Researcher: What is the target, and what is its site like?

Modeller: It is an SCP2 sterol-binding domain-containing protein from Sporolactobacillaceae. The site spans several strands with neighboring loops and helices, and carries a number of acidic side chains.

Researcher: The target sequence is: MLRERSEHFIDALSQKPSLTPLYKNRRFTVEIQDGYERVWIELADGKCRLLDTEPLEVDITVSGDAQMIETLMDGRERMLLMDEEGRLEVDGTLRNLLALESLFVLTGDEADSWHHRA

The starting binder is this nanobody: QVQLQESGGGLVQAGGSLRLSCAASGNISSFRYMGWYRQAPGKERELVASITRFGRTIYADSVKGRFTISRDNAKNTVYLQMNSLKPEDTAVYYCAATNIRIYGRERYSPEFYTYWGQGTQVTVSS

Predicted starting complex, target first:
């Protein structure tokens, strides 16, 4: 479920303080929808949390079917490539999108393998 | 080759409703963005509403709460339900579509839309 995946992402990010520079000096509000649920994630000031209500402003939107959102949040494929191929729809500034993409990749299922690659 | 055909325009009294339809034809089964623009005499063409392939919507502030954009993927058709119409809604309404990837606020700009219908007149009498 999208909410559970979002909680997993938040937990994984909290365990990797080396990633904090990607969001510590600005506010990053993300809306993700998979056709069944919508979630809002706020990354700001070295903190990451799931919002209970729709925020006034959103910096990034991500839309796709549930399987594509799963692929994205597992860090298995790059977000902007999936968007270019039409498997996702994303919106936001390019800088914010690249930062979010890196967070998904670096907290995903294969994150440790990225650190040990030859 | 893609053609967009609007329908549903007409004359309506203030406070009334109209529903516009835009059917797409050609070899493209879906577009990254589809939407409605309008142009009143002597004014620039402005965004009314846009909907993405995955159902995300954007509305101009002047129509928020009164207009609803929706899509029927099976028919490759986009609808604009216009309620509580005002004389200032009087304009030619154009359907537009594009597969160009648009980042950020540039999605409001008509210059990035590739395909346009011929327009349908909506006239709201006071």
């Amino acid at each position: 479920m999208l909410r559970e995946r979002s909680e997993h992402f938040i937990d994984a990010l909290s365990q990797k303080p080396s990633l904090t520079p990607l969001y510590k000096n600005r506010r990053f509000t993300v809306e993700i929808q998979d056709g069944y649920e919508r979630v809002w994630i706020e990354l700001a000031d070295g903190k990451c949390r799931l919002l209970d209500t729709e925020p006034l402003e959103v910096d990034i939107t991500v839309s796709g079917d549930a399987q594509m959102i799963e692929t994205l949040m597992d860090g298995r494929e790059r977000m902007l490539l999936m968007d270019e191929e039409g498997r996702l729809e994303v919106d936001g500034t390019l800088r914010n999108l690249l930062a979010l993409e890196s967070l998904f990749v670096l907290t995903g299922d294969e994150a440790d393998s990225w650190h040990h690659r030859a | 080759q893609v053609q967009l055909q609007e329908s549903g325009g007409g004359l309506v009294q203030a406070g009334g409703s109209l529903r516009l339809s835009c059917a797409a034809s050609g070899n493209i089964s879906s577009f990254r963005y589809m939407g409605w623009y309008r142009q009143a005499p002597g004014k620039e063409r402005e965004l009314v509403a846009s909907i993405t392939r995955f159902g995300r919507t954007i509305y101009a502030d002047s129509v928020k709460g009164r207009f609803t954009i929706s899509r029927d993927n099976a028919k490759n058709t986009v609808y604009l339900q216009m309620n509580s119409l005002k004389p200032e809604d009087t304009a030619v309404y154009y359907c537009a579509a594009t597969n160009i990837r648009i980042y950020g606020r540039e999605r409001y700009s008509p210059e990035f839309y590739t395909y346009w219908g011929q327009g349908t007149q909506v006239t709201v009498s006071s």

How should I read the outcomes?

Modeller: Every structure and every change in binding is computed, and none is measured. Each round is compared with the template, meaning the best design so far. Numbering is sequential along each chain, with no antibody scheme.

Researcher: What happens with T52N/Y103E, in CDR2 and CDR3?

Modeller: The pair is predicted to strengthen binding greatly and becomes the template. The starting nanobody cannot be placed reliably on the target, but this one can. Its Asn52 hydrogen-bonds to target Ser63 and rests against Glu89, while its Glu103 lies against target Gly92 and Thr93. Since the edits come together, neither can take the credit alone.

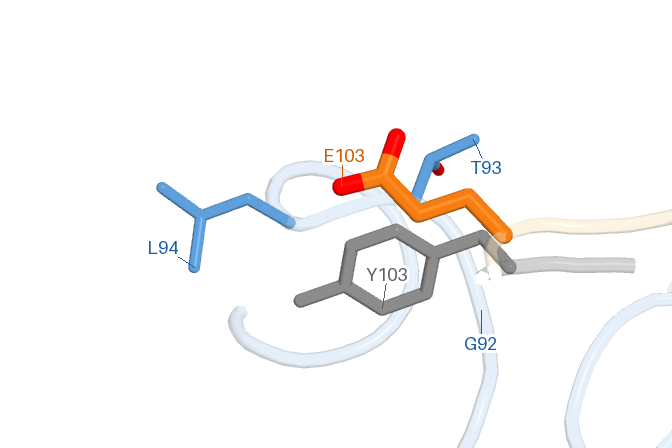
Y103E near target Gly92, Thr93 and Leu94, with the old binder laid onto the new pose, the old side chain gray, the new one orange and target residues blue. The close-ups each come from a single predicted structure, whose polar contacts are dashed; only those that persist from model to model count as bonds in the text.

Researcher: What about Y33M, in CDR1?

Modeller: Predicted binding is about the same, so the template stays. Binder Tyr33 touches target Glu89 and hydrogen-bonds to Asp91, whereas methionine makes no lasting contact. The tyrosine's interactions therefore seem dispensable.

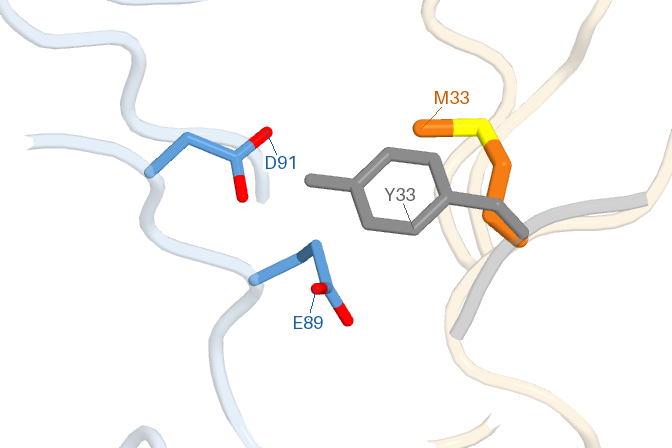
Y33M beside target Glu89 and Asp91.

Researcher: And Y33F at the same position?

Modeller: That variant is predicted to bind worse and is dropped. Phenylalanine still touches target Glu89 but lacks the hydroxyl that bonds to Asp91. Elsewhere, binder Arg56 loses contact with target Gln33, binder Arg53 gains one with target Gly86, and the backbone of binder Gly104 bonds to Asp91. Methionine loses the tyrosine's hydrogen bond at no evident cost, so that loss alone cannot explain this result.

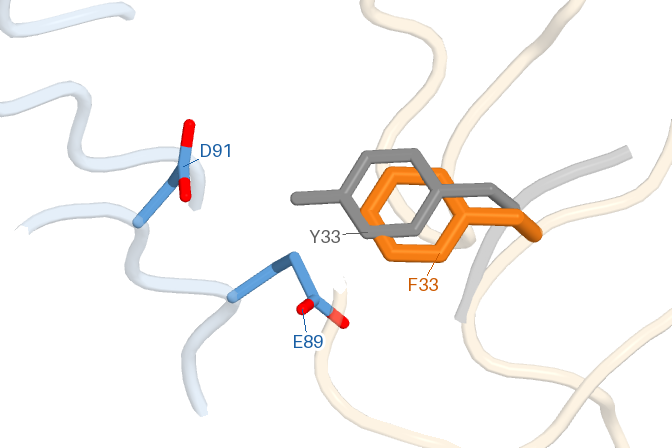
Y33F with target Glu89 and Asp91.

Researcher: How does R32Y, next door in CDR1, fare?

Modeller: It is predicted to weaken binding severely, and the template keeps Arg32. That arginine lies against target Glu89 and forms salt bridges with both it and Asp83. With tyrosine, no dependable binding arrangement emerges. A neutral ring is probably a poor substitute for a guanidinium group between two carboxylates.

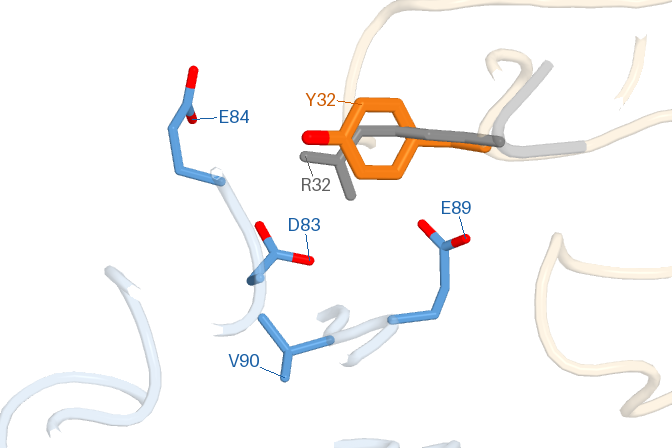
R32Y laid onto the earlier design's pose, near target Asp83, Glu84, Glu89 and Val90.

Researcher: What does F54K do in CDR2?

Modeller: It is computed to be highly unfavorable and is set aside. Binder Phe54 covers target Ser63, Gly64, Arg87, Leu88 and Glu89, while the lysine variant has no reliable placement. This patch seems to suit a broad, flat ring better than a flexible charged chain.

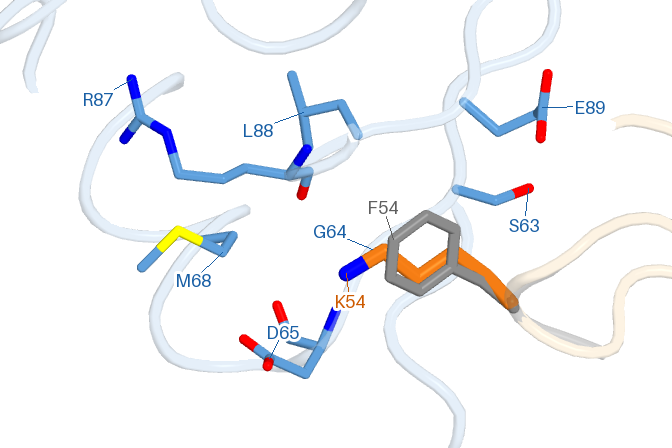
F54K laid onto the earlier design's pose, with target residues including Ser63, Gly64, Arg87, Leu88 and Glu89.

Researcher: And R105N, in CDR3?

Modeller: Predicted binding is essentially unchanged, and the edit is not kept. Neither arginine nor asparagine holds a steady contact with the target here, which fits the neutral outcome.

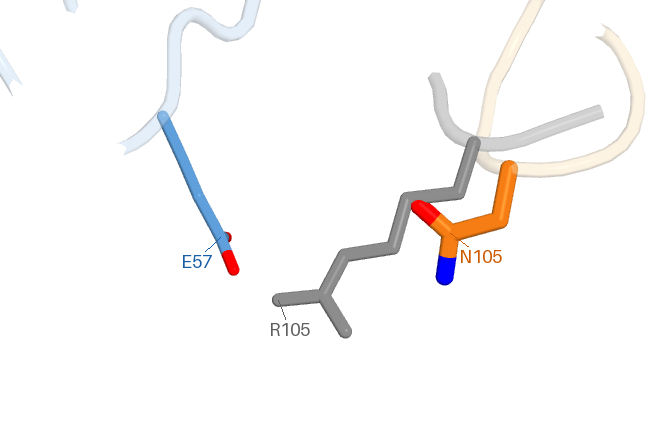
R105N shown with target Glu57.

Researcher: Back in CDR1, what comes of Y33H?

Modeller: This design is predicted to bind better and becomes the template. Binder His33 keeps the hydrogen bond to target Asp91 while giving up tyrosine's contact with Glu89. A smaller polar ring may sit more comfortably by these acids than tyrosine or phenylalanine, while offering a bond that methionine does not.

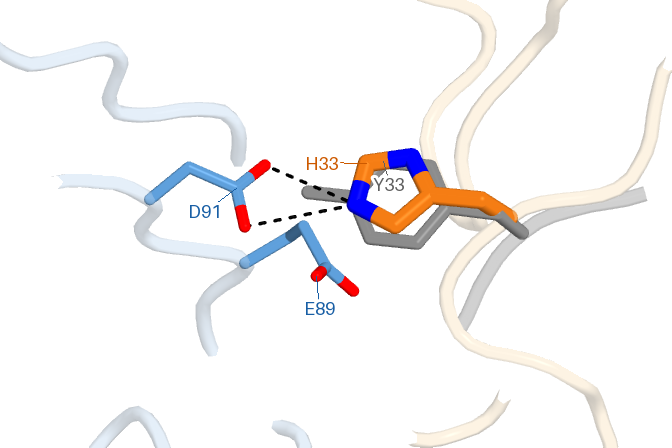
Y33H next to target Glu89 and Asp91.

Researcher: What is the result of R105G, in CDR3?

Modeller: The edit is predicted to boost binding and is carried forward. In the His33 template, binder Arg105 touches target Glu57 and forms a salt bridge with it, whereas glycine has no persistent contact. The contacts thus do not explain the gain. Glycine might allow a loop shape less accessible to arginine or asparagine.

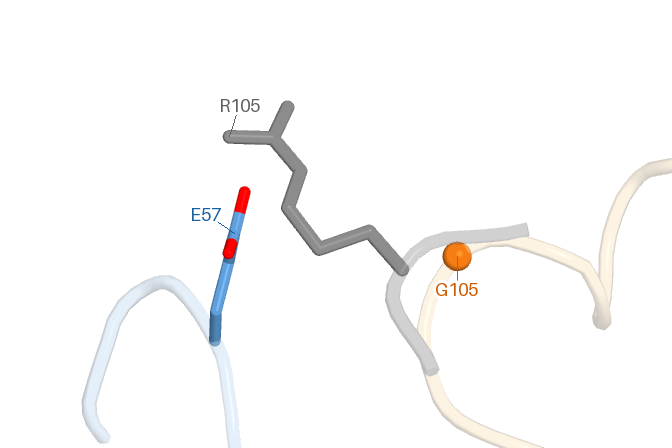
R105G shown with target Glu57.

Researcher: How about F54Q, in CDR2?

Modeller: It is predicted to diminish binding, so Phe54 stays. Glutamine still meets target Ser63, Gly64, Leu88 and Glu89 and adds a hydrogen bond to the Gly86 backbone, but loses Arg87. Binder Arg53 also gains a bond to the target's Asp83 backbone and a contact with Glu89. Apparently these additions do not make up for the ring's packing.

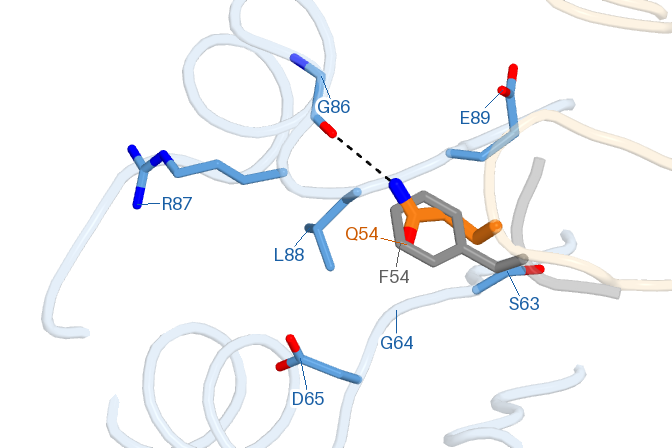
F54Q among target Ser63, Gly64, Asp65 and Gly86 through Glu89.

Researcher: And F54Q/R101L, which adds an edit in CDR3?

Modeller: The pair is predicted to bind far worse and is discarded. In the template, Arg101 forms a salt bridge with target Asp83, hydrogen-bonds to the Val90 backbone, and touches Val90, Asp91 and Leu97. With both it and the Phe54 ring replaced, the binder cannot be positioned with confidence. The drop exceeds that for F54Q alone, suggesting that leucine adds harm, at least alongside Gln54.

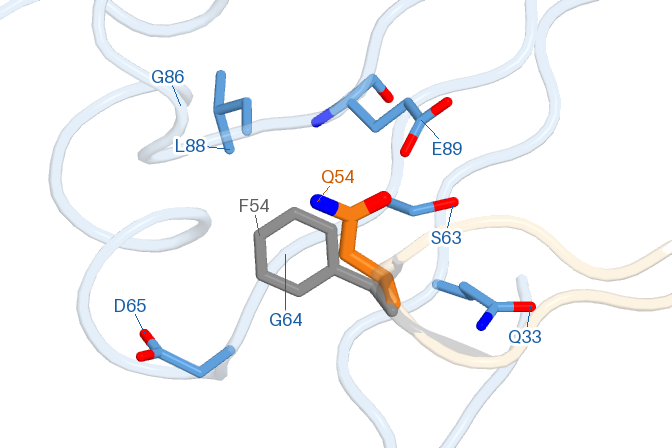
F54Q from the double variant laid onto the earlier design's pose, with target residues including Ser63, Gly64, Leu88 and Glu89.

Researcher: What follows from I102S, in CDR3?

Modeller: It is computed to be favorable and joins the template. Like isoleucine, serine rests against target Asp91 and makes a backbone-to-backbone hydrogen bond with Gly92. Its bond to Asp91, however, comes from the side chain instead of the backbone, and a small hydroxyl plausibly suits that carboxylate.

Other shifts may contribute. Binder Arg53 gains a bond to the target's Asp83 backbone and a contact with Gly86. Binder His33 trades its bond to target Asp91 for contact with Glu89, and binder Arg101 loses its salt bridge to target Asp83 and its bond to Val90.

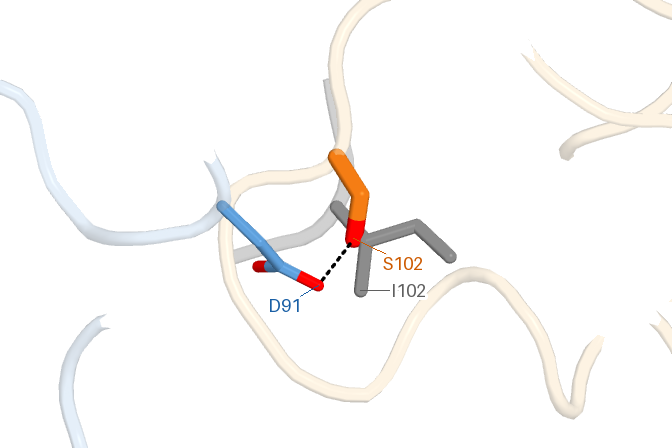
I102S beside target Asp91.

Researcher: What does the round with F54R, in CDR2, show?

Modeller: Arginine there is predicted to weaken binding and is not adopted. It retains contact with target Ser63, Gly64, Leu88 and Glu89 but, like glutamine, misses Arg87. All three polar replacements fall short, which points to a preference for the nonpolar ring.

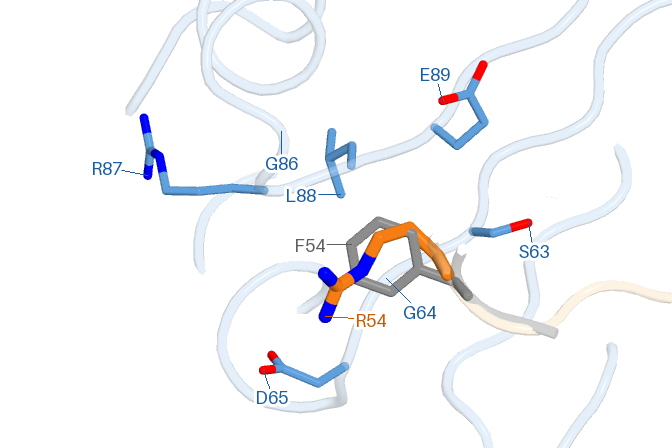
F54R among target Ser63, Gly64, Asp65 and Gly86 through Glu89.

Researcher: And Y108K, further along CDR3?

Modeller: It makes no appreciable difference to predicted binding, and the template stands. Neither side chain consistently reaches the target.

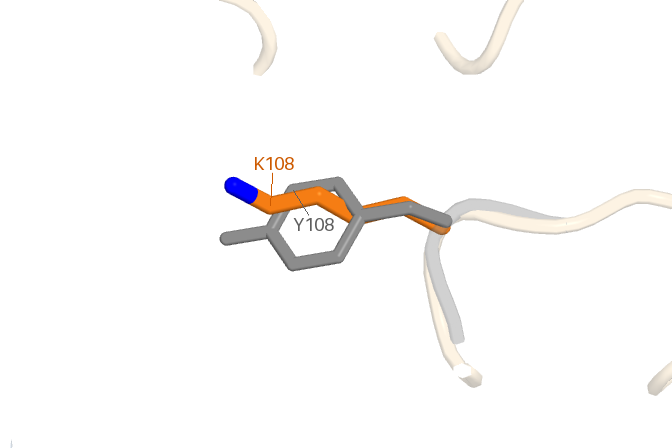
Y108K, with no target residue near enough to draw.

Researcher: How does R32K turn out in CDR1?

Modeller: The variant is predicted to bind much worse, so Arg32 remains. Lysine preserves both salt bridges, to target Asp83 and Glu89, and the packing against Glu89, so its own contacts do not account for the drop.

Nearby, binder Arg53 loses its bond to the target's Asp83 backbone and its contact with Gly86, and binder His33 leaves target Glu89. His33 and the binder's Ser102 backbone gain bonds to target Asp91. Taken with R32Y, this suggests that arginine's flat, multi-donor head organizes the region in a way that neither charge nor a ring alone can.

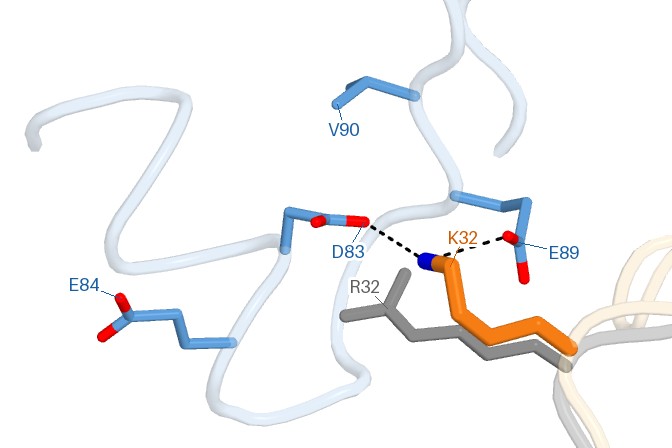
R32K near target Asp83, Glu84, Glu89 and Val90.

Researcher: What about R53N, in CDR2?

Modeller: It is computed to be unfavorable and is left out. Binder Arg53 forms salt bridges with target Asp83 and Glu89, hydrogen-bonds to the Asp83 and Leu88 backbones, and lies against Gly86 and Glu89. Asparagine only grazes Glu89, probably lacking the reach and charge for that network.

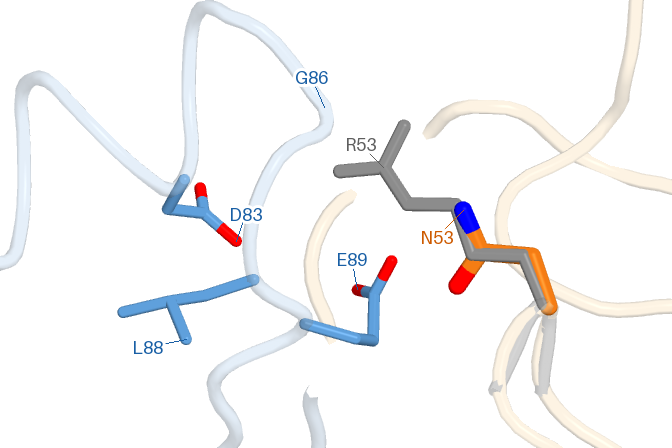
R53N with target Asp83, Gly86, Leu88 and Glu89.

Researcher: Which design comes out best overall?

Modeller: The one carrying Y33H/T52N/I102S/Y103E/R105G. It is predicted to bind far better than the start, with a confidently modelled interface. Its sequence is: QVQLQESGGGLVQAGGSLRLSCAASGNISSFRHMGWYRQAPGKERELVASINRFGRTIYADSVKGRFTISRDNAKNTVYLQMNSLKPEDTAVYYCAATNIRSEGGERYSPEFYTYWGQGTQVTVSS

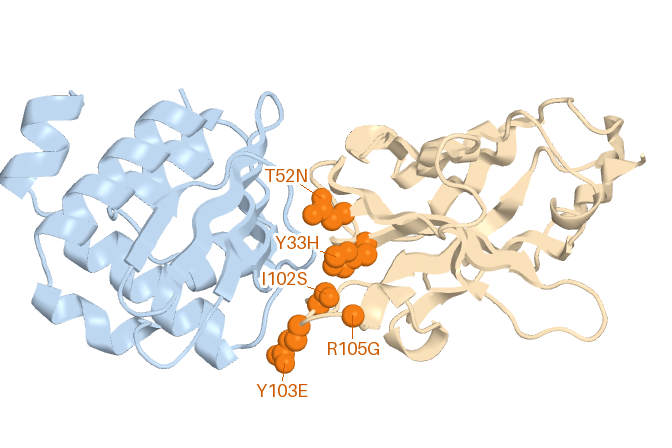
The whole final complex, with the target pale blue, the binder pale orange and side chains that differ from the start as orange spheres.

Researcher: What does this target want from a binder?

Modeller: The predictions favor arginines at binder positions 32 and 53, both engaging target Asp83 and Glu89, and phenylalanine at 54 over target Ser63, Gly64 and Arg87 through Glu89. They also favor compact polar side chains near target Glu89 and Asp91, namely histidine at 33 and serine at 102, plus glycine at 105, which makes no steady contact.

Binder Asn52 and Glu103 are supported only as a pair, and Arg101, against target Val90 and Gly92, appears worth keeping. Binder Arg56 pairs with target Glu31, and the binder's Gly104 backbone bonds to target Asp91, though no edit probes either.

The predictions argue against replacing Arg32, even with lysine, swapping Arg53 for a short neutral residue, putting phenylalanine at 33, or placing flexible polar chains at 54. Even at this acidic site, positive charge seems to help only where the side chain's shape also fits.